The binder covers a surface of bacterial ribosome-binding factor A that runs from a helix near the N-terminus, across neighbouring strands, to a helix near the C-terminus.

Target sequence: MATRRAMRLGSQIKEELSLILFQEVRDPRIGLVTVIDVVLTPDLKRSKVYVSITGSPEDRKATLASLERAGKFIRHKLAERLAIRFTPEIVFYLDTSIDYGERIDRLLAEIKSKPESP

Starting design, a 71-residue minibinder: HMSEREKRDRLFRRMVKIAKEKYPGVEVEEKEVDEVLFGAYEVDGKKWYFMVSMDPKALAKKALKPKEVFQ

Co-folded model of the target and the binder:
């Protein structure tokens, strides 16, 4: 049940963060930011937010830094929308979906060398 | 339990609602391409884009090209 709760909360966070970023982020230097996936830690204290960002690698790094600087504001807005007692901390990661196949290949290689890979 | 398409549609409708609440009277142009829903609207001569998909991989690929969907 904790895993299902974490997945339901993660799905809810994905939806609400997508809306918050759409509504609140208006810096002209920020490209289109899209929430790809949200993965909560099992203790529900941290939310790993994977985002896709348009632009050059430099533009994407700058946008990510801007999101990180706004992290407390974004978490505050998330807390207002979720109406829960404690809102997970938010950590942003670039999800380079072009590399998605490479991530799958690495996971498959880990499984062959580490049978208990997640 | 909502399907991934239903989740996509709900999120898209919420984004459209936010745009219209923020800019009363705005028109939101909507298109679906390869199961990705795209929205566009114009405020004060500036165009704004958003997109939603049930497939994270498709979403990330399309995130680079929203202007191309609308001309």
């Amino acid at each position: 049940m904790a895993t299902r709760r974490a997945m339901r909360l993660g799905s809810q966070i994905k939806e609400e963060l997508s809306l918050i970023l759409f509504q609140e982020v208006r810096d002209p230097r920020i490209g289109l930011v899209t929430v790809i996936d949200v993965v909560l830690t099992p203790d529900l204290k941290r939310s790993k937010v994977y985002v896709s960002i348009t632009g050059s690698p430099e533009d994407r790094k700058a946008t990510l830094a801007s999101l990180e600087r706004a992290g407390k504001f974004i978490r505050h807005k998330l807390a207002e929308r979720l109406a829960i007692r404690f809102t997970p901390e938010i950590v942003f990661y670039l999800d380079t979906s072009i590399d998605y196949g490479e991530r799958i290949d690495r996971l498959l290689a880990e499984i062959k060398s580490k049978p208990e890979s997640p | 339990h909502m399907s991934e398409r239903e989740k996509r549609d709900r999120l898209f409708r919420r984004m459209v609602k936010i745009a219209k609440e923020k800019y009363p009277g705005v028109e939101v142009e909507e298109k679906e391409v390869d199961e990705v829903l795209f929205g566009a609207y114009e405020v004060d001569g500036k165009k704004w884009y958003f997109m939603v998909s049930m497939d994270p991989k498709a979403l990330a690929k399309k995130a680079l090209k929203p202007k191309e969907v609308f001309q």

On the target, the first of these helices presents E15, E16, L19 and F22, the strands offer T34, I36 and S52, and the far helix carries S97, Y100, I104 and D105. All structures and binding effects described here come from computation, and none is an experimental measurement. Each candidate is made from, and compared with, the best design so far, called the baseline. The starting design cannot be placed reliably on the target, so what its residues touch is unknown.

Candidate 1 puts two aromatic side chains into the binder, K22Y in helix 1 and F50W in strand 3. Computed binding is about the same, and the baseline stays. Binder W50 rests against target F22, while binder Y22 only grazes target R26. Ring-on-ring packing is often favourable, but these contacts do not explain why the pair brings no net gain.

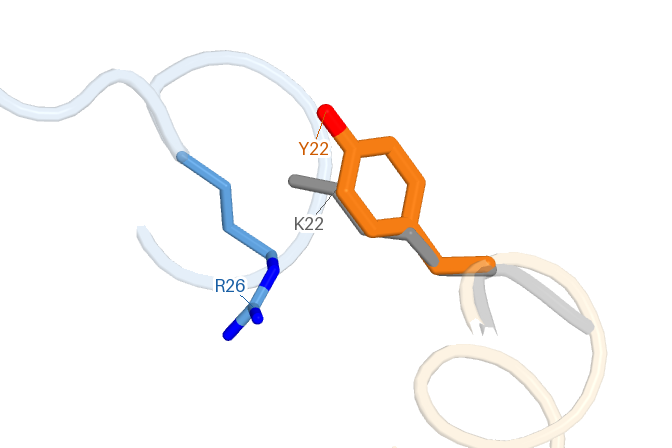
K22Y near target R26, with the old binder laid onto the new pose, the old side chain gray, the new one orange and the target blue. These views use one predicted model apiece and draw its polar contacts as dashes; the text goes by what most predictions agree on, which may be fewer bonds.

Candidate 2, K57M, replaces a positive charge in the binder's helix 2 with a flexible nonpolar chain. Predicted affinity is lower. The binder still has no dependable placement, so no contact accounts for the loss.

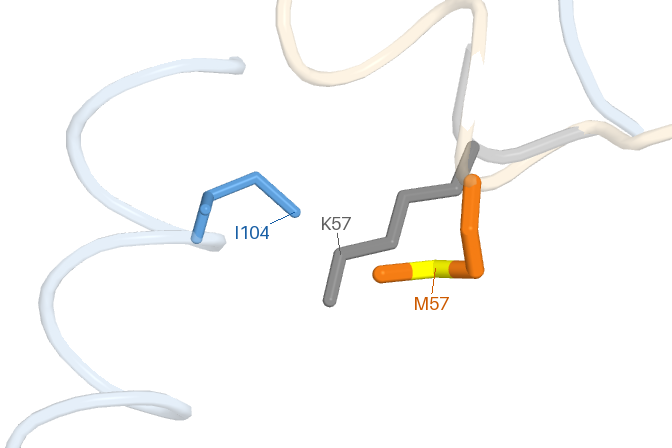
K57M and target I104, with the old binder superimposed on the new pose.

In candidate 3, M15R makes the opposite kind of exchange, from nonpolar to positive, in helix 1. It is predicted to be harmful. The pose remains uncertain, although the result may mean that methionine supplies packing that a charged group cannot.

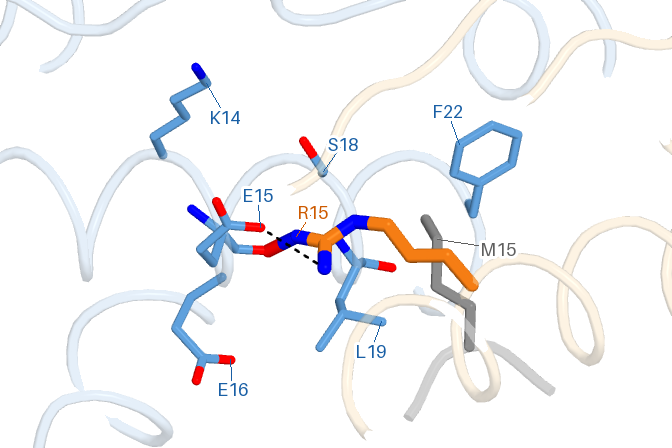
M15R among target K14, E15, E16, S18, L19 and F22.

Candidate 4 carries M51F in the binder's strand 3. Computed binding goes down, and no reliable contacts emerge. Both side chains are hydrophobic, so the bulk or rigidity of the ring is a plausible cause.

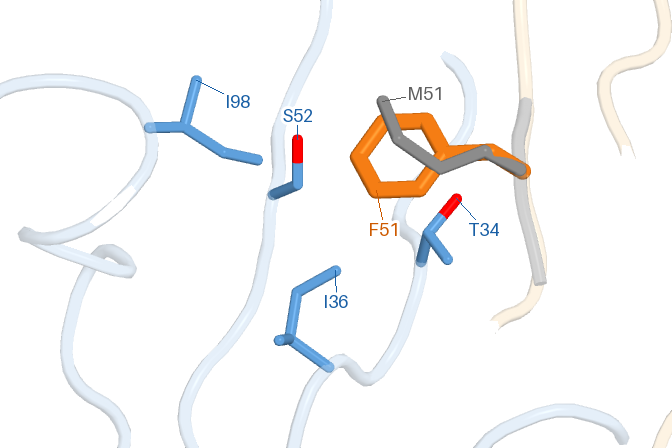
M51F in an overlay of the two binders, with target T34, I36, S52 and I98.

Candidate 5 pairs M15K in helix 1 with W48Y, a smaller aromatic residue in strand 3. The pair has lower predicted affinity and no settled pose. This resembles the result with arginine at position 15, but the effect of lysine cannot be separated from that of tyrosine.

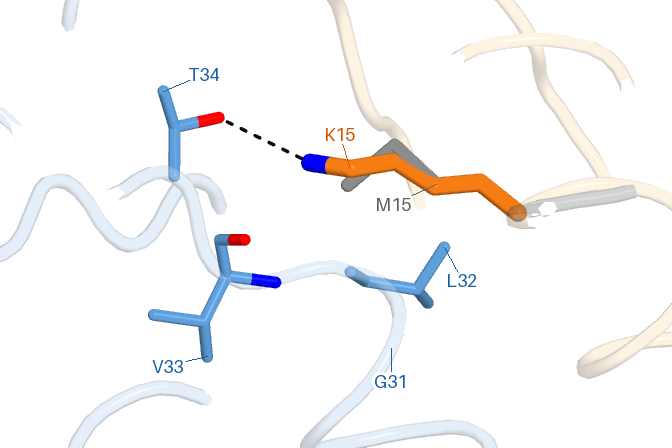
M15K with target G31, L32, V33 and T34, the binders overlaid.

P56L, in candidate 6, exchanges a proline in the binder's helix 2 for leucine. Computed binding goes down. Placement is again unresolved, so it is only a conjecture that the restricted backbone of proline helps to shape this part of the binder.

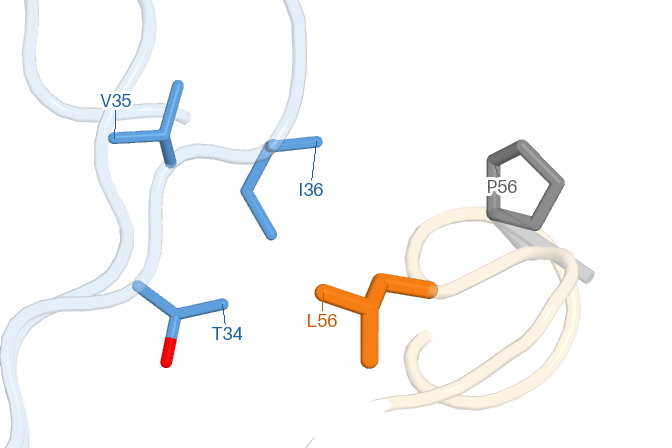
P56L beside target T34, V35 and I36, the binders overlaid.

Candidate 7 removes two positive charges from helix 1 through R14N and K22Y. Together they are predicted to be harmful, and the model offers no trustworthy interface. K22Y was also in the neutral first candidate, but its different partner there prevents assigning the loss to R14N.

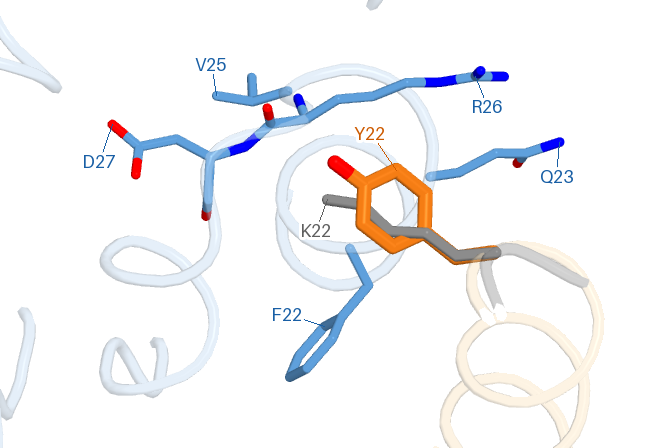
K22Y in overlay, with target F22, Q23, V25, R26 and D27.

Candidate 8 also alters helix 1, shortening a lysine with K7T and making a leucine acidic with L11D. Predicted affinity is lower, with no clear docking position. Aspartate and threonine both suit helices less well than the residues they replace, which may contribute.

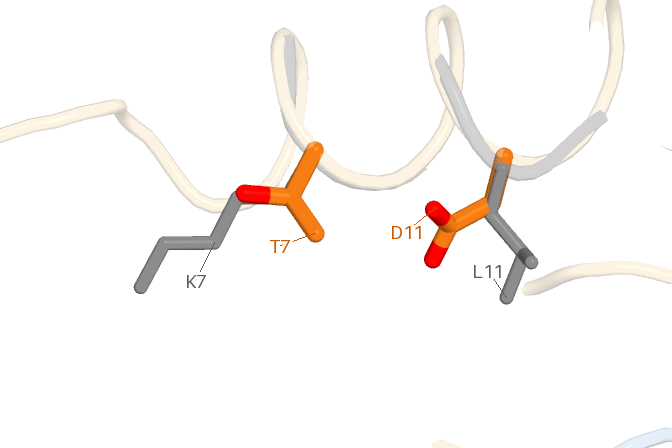
L11D and K7T in overlay, with no target residue near enough to draw.

In candidate 9, helix 2 gains a hydrophobic residue through K57I and loses one through L59D. Computed binding goes down. A carboxylate would be costly if position 59 were buried, but the pose is too uncertain to show this, and neither mutation is tested alone.

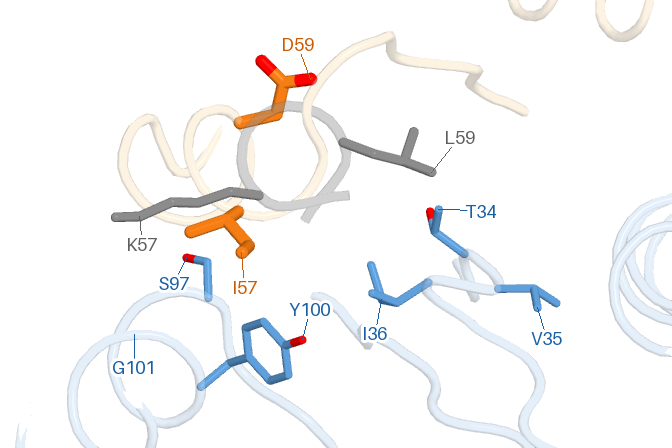
K57I and L59D with target T34, V35, I36, S97, Y100 and G101.

Candidate 10 makes four nonpolar exchanges: M15L in helix 1, L59V in helix 2, L64F in a loop and P66V in helix 3. The set is predicted to be harmful. No firm contacts are available to explain it, though keeping these positions hydrophobic appears insufficient.

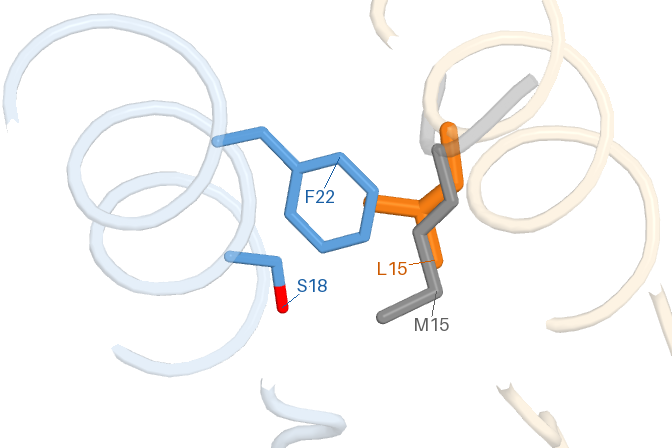
M15L near target S18 and F22, the binders superimposed.

Candidate 11 trims a helix 1 side chain with M15A and places an acid in the loop with L64D. Its predicted affinity is lower, and its orientation stays undefined. Both mutations remove nonpolar surface, so either could cost packing.

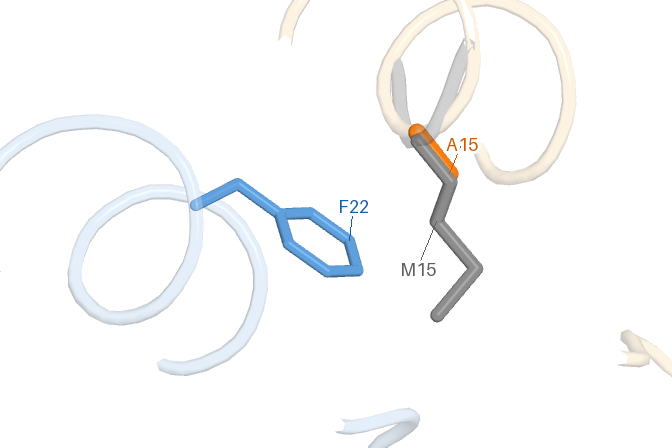
M15A and target F22, the binders superimposed.

Candidate 12 combines M15V in helix 1 with P66F in helix 3. Computed binding goes down, again without an interpretable pose. Every candidate so far that replaces binder M15 has fared worse, which suggests a preference for methionine, although only M15R isolates the position.

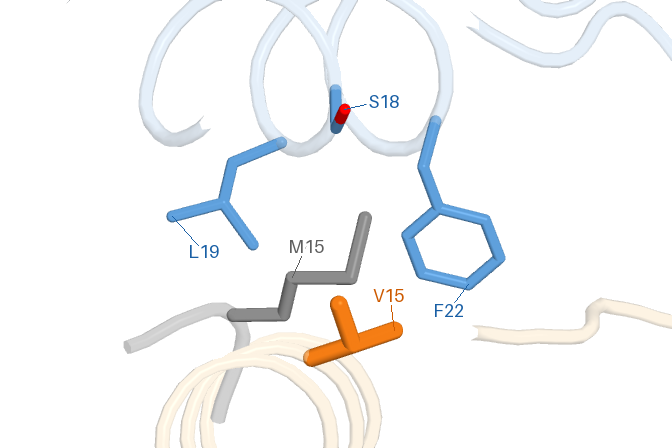
M15V beside target S18, L19 and F22.

Two arginines enter helix 1 in candidate 13, through K7R and I18R. They are predicted to be harmful as a pair, and the binder remains unplaced. Charging a hydrophobic position is the more drastic change, making I18R a reasonable but unproven suspect.

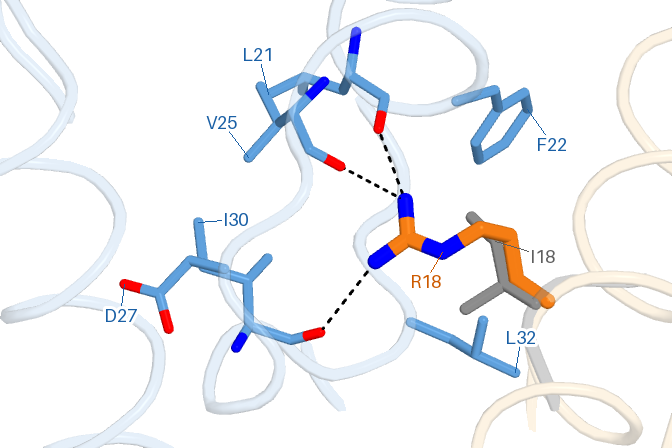
I18R in overlay, with target L21, F22, V25, D27, I30 and L32.

Candidate 14 changes helix 1 at four positions, with R10K, L11V, M15D and K22W. Predicted affinity is lower, leaving the starting design as the baseline. With charge, size and helix preference all changing, and no dependable pose, the cause cannot be identified.

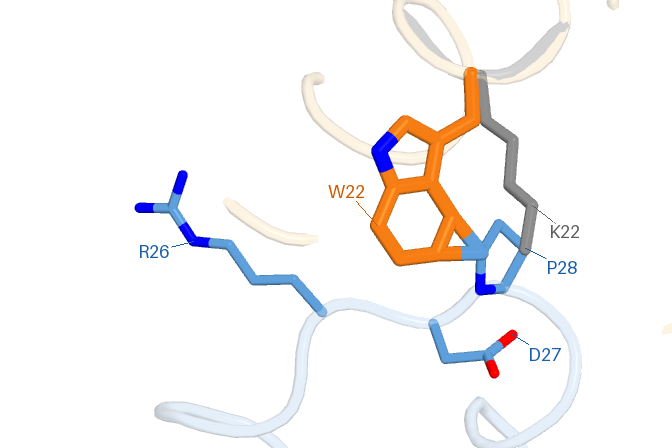
K22W in overlay, with target R26, D27 and P28.

Candidate 15, R14S, replaces a long, positive side chain in helix 1 with a small polar one. Computed binding goes up, and this design becomes the baseline. The binder now has a defined position, in which its S14 makes only slight contact with target L19. So small a contact does not explain the gain, which may arise indirectly from how the binder settles on the surface.

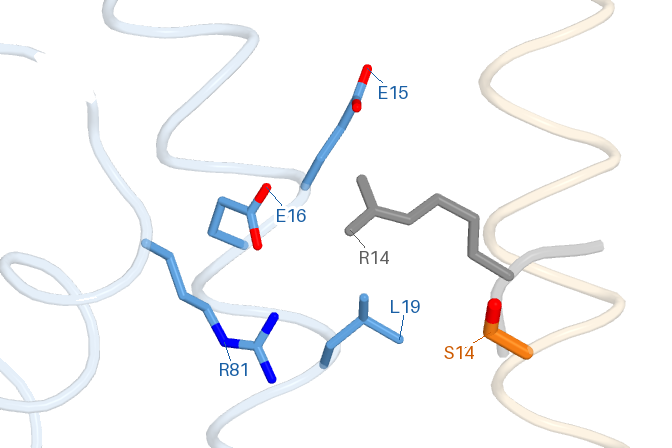
R14S with target E15, E16, L19 and R81.

Candidate 16 restores the helix 1 arginine with S14R and adds M51L in strand 3. In the baseline, binder S14 just brushes target L19, and binder M51 scarcely reaches target T34. Predicted affinity is much higher, and both mutations are carried forward.

Binder R14 now forms salt bridges with target E15 and E16 and lies against L19, although it also comes close to the like charge of target R81. Binder L51 packs against target T34. Elsewhere, binder R10 gains a salt bridge to target E15, binder A19 meets target F22 and binder A63 meets target T34, while binder M15 loses its contact with target S18.

Because position 14 is back to its original residue, this design differs from the start only by M51L, which isolates that mutation as the source of the gain over the start. Compact, branched leucine probably fits against target T34 better than flexible methionine or bulky phenylalanine, allowing helix 1 to engage as well. The separate value of arginine is uncertain: serine does better alongside M51 and is untested alongside L51.

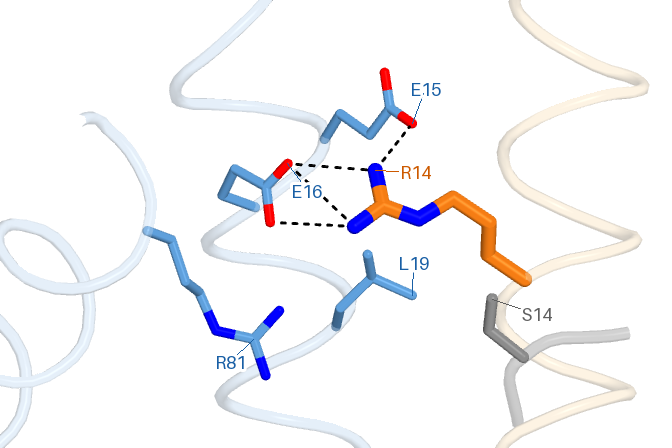
S14R with target E15, E16, L19 and R81.

Candidate 17 combines W48R in strand 3, K57I and K62L in helix 2, and L64N in the loop. Beforehand, binder W48 rests on target P28, neither lysine has a lasting target contact, and binder L64 skims target S52, I53, T54 and R60. The combination is predicted to be helpful and becomes the baseline.

Binder I57 lightly touches target Y100 and I104, and binder N64 keeps marginal contact with target S52 and T54. Binder R48 and L62 have no consistent partner on the target, and binder A60 loses its packing against target I36. Isoleucine may suit the nonpolar side chains of the far helix, and asparagine the nearby hydroxyl groups. These faint contacts explain the gain poorly, however, and no single mutation can be credited, especially as K57M alone and K57I with L59D both lower computed binding in the starting design.

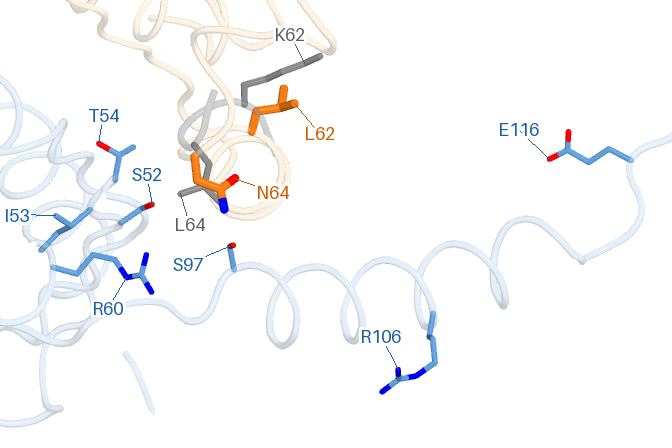
L64N and K62L with target S52, I53, T54, R60, S97, R106 and E116.

Candidate 17 is the best design overall, with a confidently modelled interface and much higher predicted affinity than the start. It retains W48R, M51L, K57I, K62L and L64N.

Final sequence: HMSEREKRDRLFRRMVKIAKEKYPGVEVEEKEVDEVLFGAYEVDGKKRYFLVSMDPIALAKLANKPKEVFQ

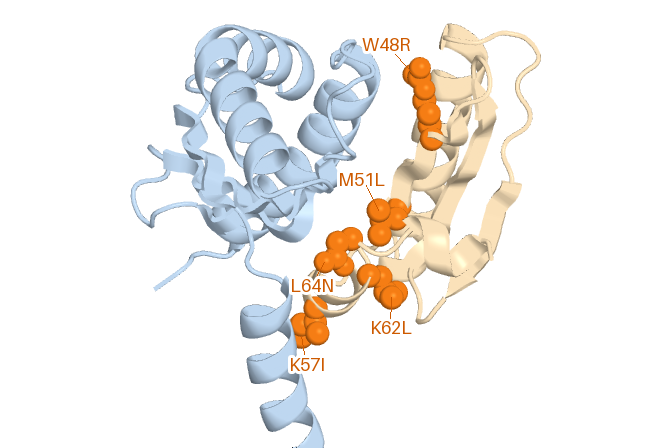
The final complex, with the target pale blue, the binder pale orange and the side chains that differ from the start as orange spheres.

The predictions favor a binder that covers two packing patches and pairs charges beside them. On the target's strands, the best-supported choice is leucine at binder position 51, against target T34. Binder P56, L59 and A63 extend this nonpolar cover over target T34, I36 and D37. On the target's helix near the N-terminus, L19 and F22 call for aliphatic and aromatic partners: binder L11 and I18 lie on L19, while binder M15, I18, A19, Y41 and F50 surround F22.

Around these patches, the modelled interface sets positive side chains opposite target acids, with binder R10 at E15, binder R14 at E15 and E16, and binder K61 at D105. Binder K22 also hydrogen-bonds to the backbone of target F22, and a backbone hydrogen bond joins binder S53 to target K14. The individual worth of these polar contacts is not established.

Single mutations of the starting design argue against arginine at binder position 15, phenylalanine at 51, leucine at 56 and methionine at 57. With less certainty, since those mutations come in combinations, the predictions also favor keeping charge out of the packing positions 11, 18 and 59.